# Substitutions in a minibinder against an SprT-like domain-containing protein

Target, an SprT-like domain-containing protein (possibly one domain of it): MRTEKTVDDLCRKWQTLLRLRDWDIHVELFSAREFSEEDRQGEVFYDISTGQAIIHLLDVDAKLDTPFPYDLEKVLVHELLHLHFAIFEPEKEDSLRHDLWERTVEKMAQVMLRLHRQDNTEDGGR

Starting binder, 66 residues: MKTAKEIKKEMVRKKSKQIKKLLDEGATDEEVDKFGKGNGMPKKMINKIKEAIKKGKTLEEIVEEV

The site was mostly a β-sheet face of the target, including His26, Glu28, Phe45, Tyr46, Asp47 and Ile54, bordered by acidic loops such as Glu89 to Glu93. The binder laid its first helix across the sheet, with further contacts from helix 2, the following loop and helix 3.

All structures and outcomes here came from prediction, and none was measured. Each trial was made on, and compared with, the best design so far, called the baseline.

## Trial 1: K14L and N39H

With K14L and N39H together, the modelled interface deteriorated sharply. The binder's Lys14, in helix 1, had formed a salt bridge with target Asp47 and a hydrogen bond to Ser49, neither of which a leucine side chain can make. Binder Asn39, in helix 2, had only grazed target Tyr46. The variant could not be placed reliably, and either substitution may have been responsible.

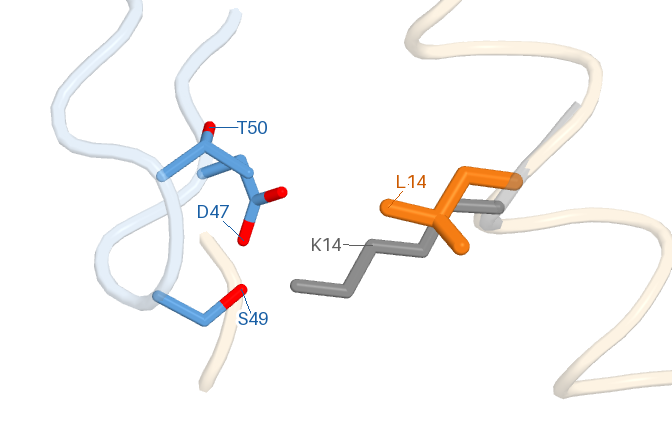
K14L beside target Asp47, Ser49 and Thr50, with the old side chain in gray, the new one in orange and target residues in blue. Here and below, any dashes link polar atoms that lie close in one sampled model; some don't hold up in repeat predictions, and the text doesn't count them.

## Trial 2: V12M and N39T

Pairing V12M with N39T greatly decreased predicted affinity. Again no dependable bound structure emerged. Binder Val12, in helix 1, had rested against target Phe45, where a longer methionine might not fit. However, Asn39 was replaced both here and in the previous trial, so it may have mattered more than its faint contact suggested.

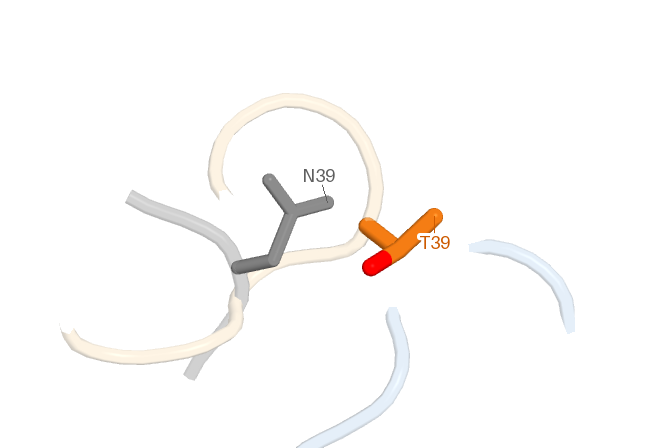
N39T, with no target residue near enough to be drawn.

## Trial 3: V12A

V12A was inferior by the score. Alanine hardly reached target Phe45, and binder Met41 lost its contact with that ring too. Valine's branched side chain probably helped fill out a hydrophobic cluster around the phenylalanine.

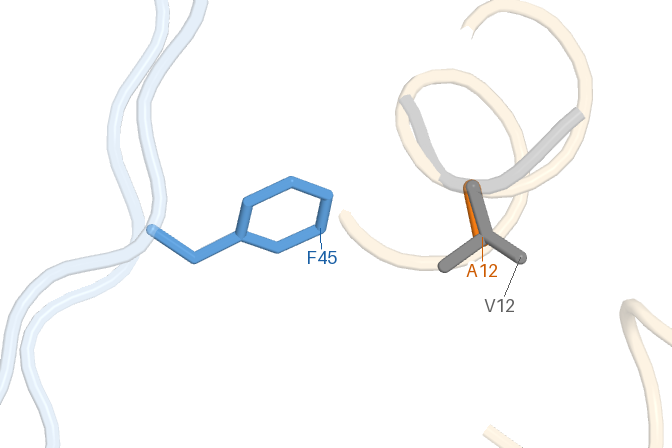
V12A next to target Phe45.

## Trial 4: G40Y

G40Y caused a large drop in predicted affinity. Gly40, in the binder's loop, had made a backbone-to-backbone hydrogen bond with target Tyr46, and the variant had no convincing placement. Glycine permits close approach and backbone angles that other residues resist, so tyrosine may have crowded the target or distorted the loop.

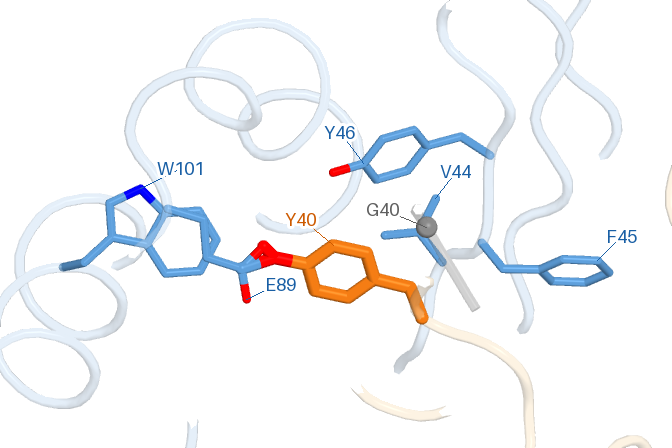
G40Y among target Val44, Phe45, Tyr46, Glu89 and Trp101.

## Trial 5: K2L and K44Q

After K2L and K44Q, the modelled interface improved. Binder position 2, near the N-terminus, had no consistent target contact as either residue. In helix 3, Lys44 had only brushed target Glu34, Phe35 and Ser36, whereas Gln44 settled against Ser36 and Glu37. A shorter, neutral side chain may have fitted this loop better, though neither substitution was tested alone. Both entered the baseline.

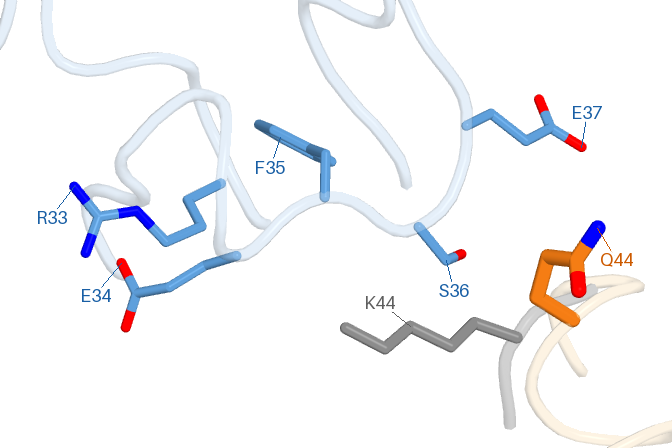
K44Q by the target stretch from Arg33 to Glu37.

## Trial 6: A4T

Predicted affinity increased with A4T. Binder Ala4, at the start of helix 1, had simply leaned on target His26. Threonine kept that contact, added a hydrogen bond to the histidine and reached Glu28. Its small, hydroxyl-bearing side chain seemed to suit this polar part of the sheet. A salt bridge from binder Lys43 to target Glu93 was lost elsewhere, but A4T was carried forward.

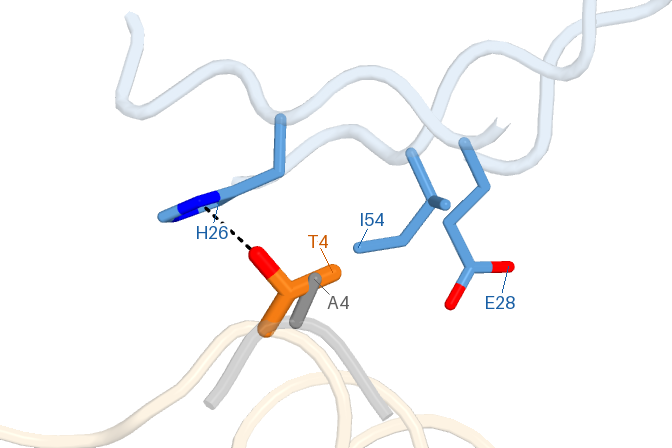
A4T with target His26, Glu28 and Ile54.

## Trial 7: Q44F

Q44F proved far inferior by the score. In the baseline, binder Gln44 hydrogen-bonded to the backbone of target Glu34. Phenylalanine lay against Ser36 and Glu43 but could not supply that bond. Binder Pro42 also left target Glu43, and binder Lys8 lost the salt bridge to Glu28 and hydrogen bond to His56 that it had by then acquired. Such distant changes suggested that the ring had shifted the whole binder.

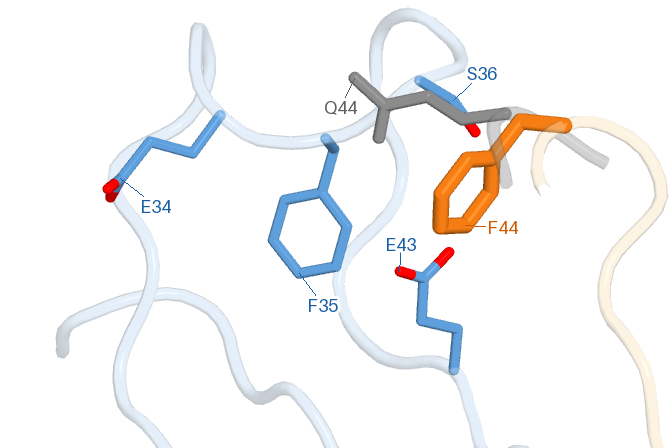
Q44F near target Glu34, Phe35, Ser36 and Glu43.

## Trial 8: I7Y

The modelled interface deteriorated badly with I7Y. Binder Ile7, in helix 1, had packed against target His26. Tyrosine touched His26, Gln52 and Ile54 and hydrogen-bonded to both the side chain and backbone of Asp24. These added contacts did not explain the result, although the ring may have been too bulky for the helix to sit well.

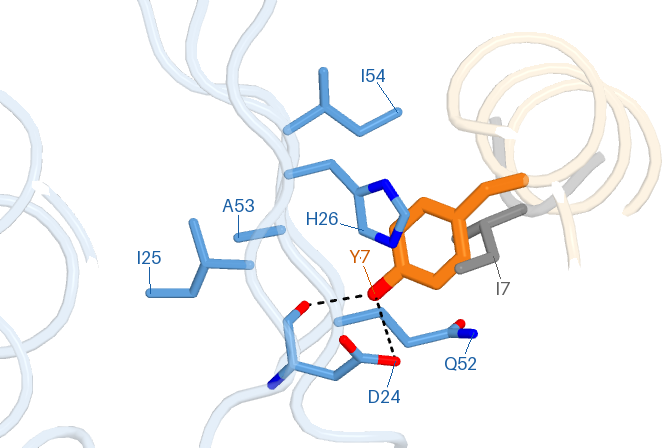
I7Y over target Asp24, His26, Gln52 and Ile54.

## Trial 9: M45A

M45A lowered predicted affinity steeply. Like the methionine it replaced in helix 3, alanine touched target Phe45, but the contacts of helix 1 were rearranged. Binder Val12 left Phe45, and binder Lys8 moved onto the ring, giving up its bonds to target Glu28 and His56. New packing of binder Thr4 and Ile7 on target Ile54 did not compensate. Methionine's bulk probably supported the arrangement around Phe45.

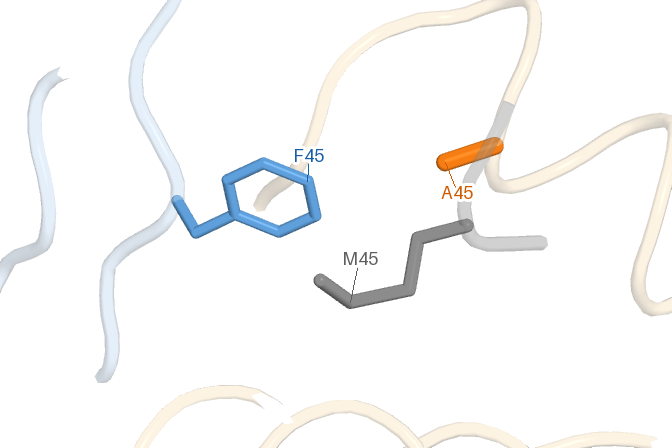
M45A facing target Phe45.

## Trial 10: K8N and M11S

The combination of K8N and M11S was much inferior by the score. Both positions lay on the binding face of helix 1. Lys8 had linked target Glu28, Ile54 and His56, while Met11 had spanned Phe45, Tyr46, Gln52 and Ile54. Short polar replacements removed charge, reach and hydrophobic surface at once. No trustworthy complex was obtained, and their separate effects remained unknown.

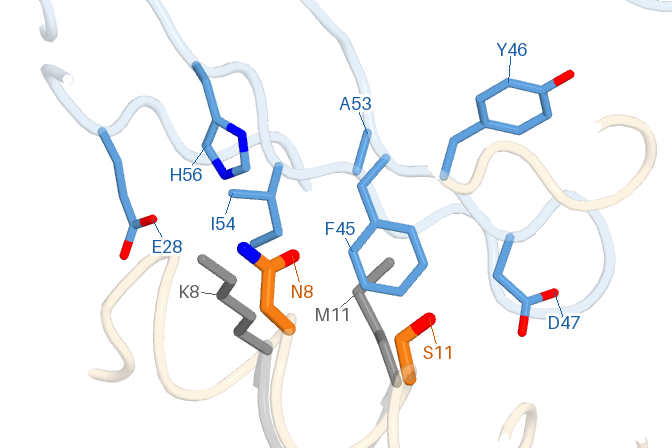
K8N and M11S, with the variant laid onto the earlier design's pose, near target Glu28, Phe45, Tyr46, Ile54 and His56.

## Trial 11: K15R

K15R improved the modelled interface. Arginine at this helix 1 position kept lysine's packing on target Phe45 and its salt bridge with Asp47, and binder Lys43 regained its salt bridge with target Glu93. The flat guanidinium group may have suited a spot between an aromatic ring and a carboxylate, though the local contacts changed little. This variant became the baseline.

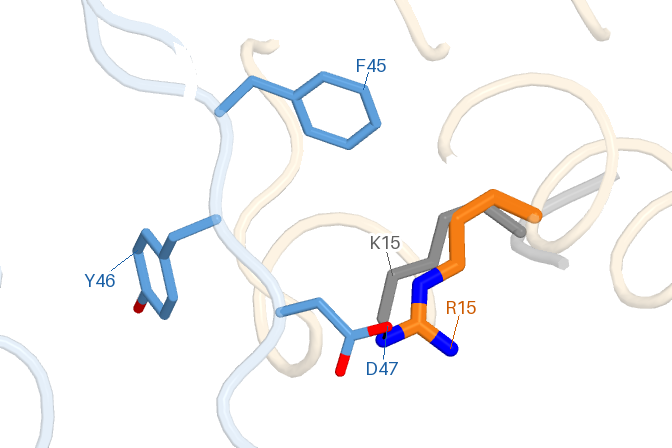
K15R alongside target Phe45, Tyr46 and Asp47.

## Trial 12: M45L

With M45L, predicted affinity stayed about the same. Leucine packed on target Phe45 as methionine had. Taken with the alanine result, this suggested that the position needed a sizeable hydrophobic side chain, with no special role for sulfur. The baseline retained Met45.

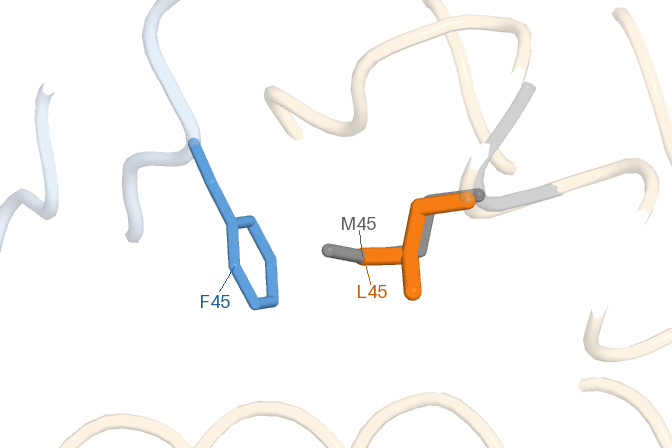
M45L against target Phe45.

## Trial 13: M11Y and K37N

Introducing M11Y and K37N made the modelled interface deteriorate severely. Binder Tyr11 kept much of methionine's packing and hydrogen-bonded to the backbone of target Tyr46, but binder Lys8 lost its polar bonds and Val12 left target Phe45. In helix 2, Lys37 had formed salt bridges with target Glu89 and Glu93 and hydrogen bonds to the backbone of Pro90 and Glu91. Asn37 touched only Lys92. Losing that anchor and crowding helix 1 were both plausible causes.

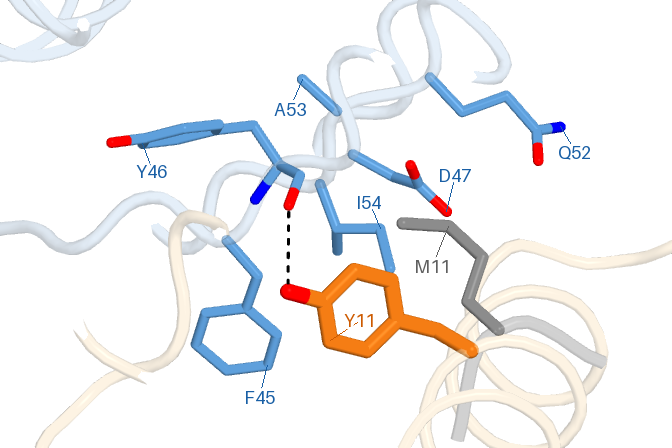
M11Y amid target Phe45, Tyr46, Asp47, Gln52 and Ile54.

## Trial 14: I7V and M45A

Predicted affinity fell a long way with I7V and M45A. Binder Val7 touched target His26, Gln52 and Ile54, and Ala45 still met Phe45. As with M45A alone, binder Lys8 lost its bonds to target Glu28 and His56, and Val12 came off Phe45. The alanine could therefore have accounted for the decline, leaving valine's own effect unclear.

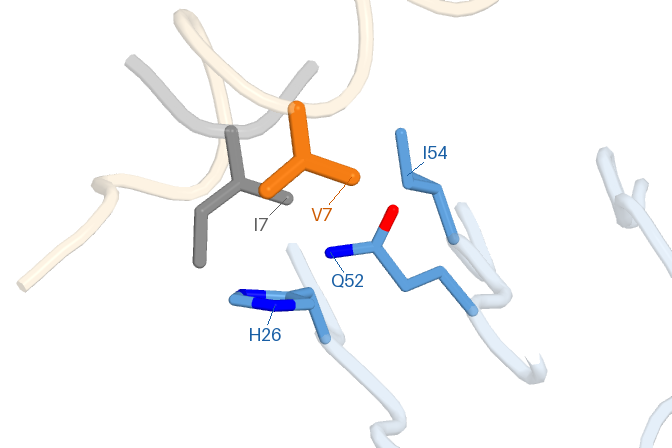
I7V by target His26, Gln52 and Ile54.

## Trial 15: T4K and I7L

T4K with I7L came out far inferior by the score. Binder Lys4 gave up threonine's contact with target Glu28, formed salt bridges with the target's Glu4 and Asp8, and hydrogen-bonded to the backbone of Val27. Binder Leu7 touched target His26, Gln52 and Ile54, while the bridge from binder Lys43 to target Glu93 disappeared. The contacts offered no clear explanation for so large a loss, and new salt bridges evidently did not guarantee a gain.

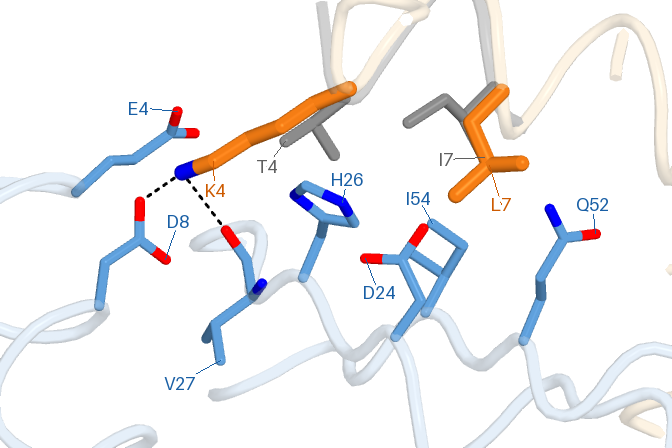
T4K and I7L near target Glu4, Asp8, His26, Val27, Gln52 and Ile54.

## Trial 16: K34R and M45H

The modelled interface deteriorated greatly with K34R and M45H. Binder position 34, in helix 2, barely reached target Glu91 as either residue, and His45 still packed on target Phe45, so the contacts did not reveal a cause. A polar, rigid imidazole may have been a poor substitute for methionine, which would fit the alanine and leucine results, but K34R could not be ruled out.

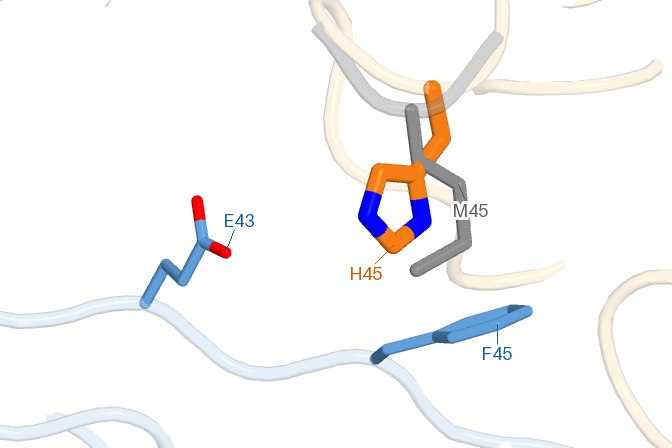
M45H beside target Glu43 and Phe45.

## Trial 17: K14G

K14G decreased predicted affinity. Glycine made no lasting target contact, so binder Lys14's salt bridge with Asp47 and hydrogen bond to Ser49 were gone. This supported a role for the lysine's polar contacts, although glycine may also have destabilized helix 1.

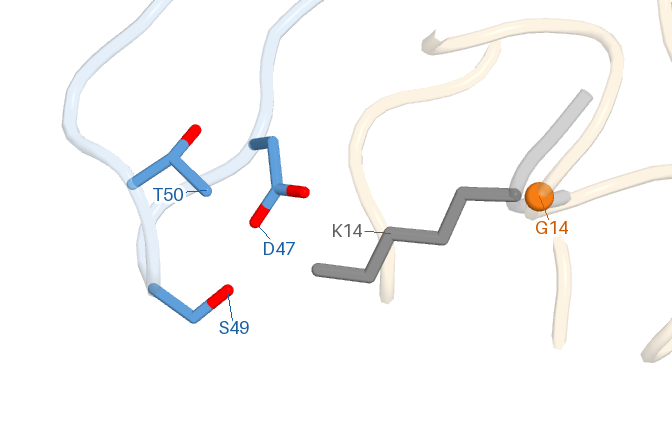
K14G opposite target Asp47, Ser49 and Thr50.

## The final design

The best design came from trial 11 and carried K2L, A4T, K15R and K44Q. It was far superior to the starting binder by the score, and its interface was predicted with confidence.

Final sequence: MLTTKEIKKEMVRKRSKQIKKLLDEGATDEEVDKFGKGNGMPKQMINKIKEAIKKGKTLEEIVEEV

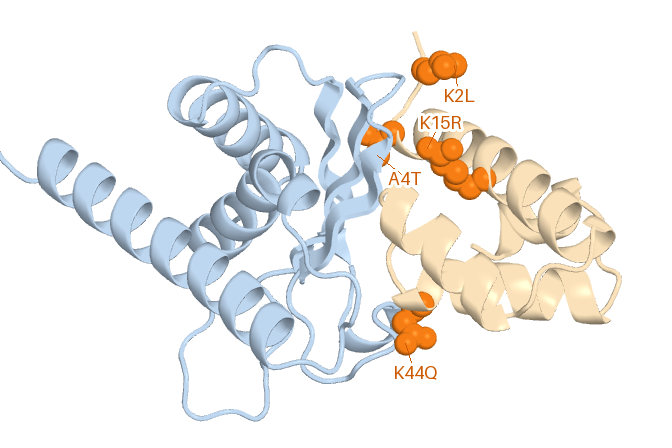
The final complex, with the target in pale blue, the binder in pale orange and side chains that differ from the start as orange spheres.

## What this target wants from a binder

The predictions favored a hydrophobic cluster around target Phe45, built from binder Met11, Val12, Met41, Pro42 and Met45. Position 45 accepted methionine or leucine, and position 12 did better with valine than alanine. Gly40 was the preferred residue where the binder's backbone met target Tyr46.

Around that cluster, the models favored long, positive side chains facing the target's acidic residues: Lys14 and Arg15 at Asp47, Lys8 at Glu28, and Lys37 and Lys43 at the Glu89 to Glu93 loop. Support for Lys8, Met11 and Lys37 came only from contacts and paired substitutions, and Met41, Pro42 and Lys43 were never varied. At the edges, neutral polar residues did well, with Thr4 by target His26 and Gln44 by Ser36.

The predictions argued against aromatic rings at binder positions 7, 40 and 44, against trimming 12 or 45 to alanine, and against removing Lys14. More tentatively, they favored leaving Ile7 and Asn39 alone and keeping the contacts of Lys8 with target Glu28 and His56, which were lost in several poorly scoring variants.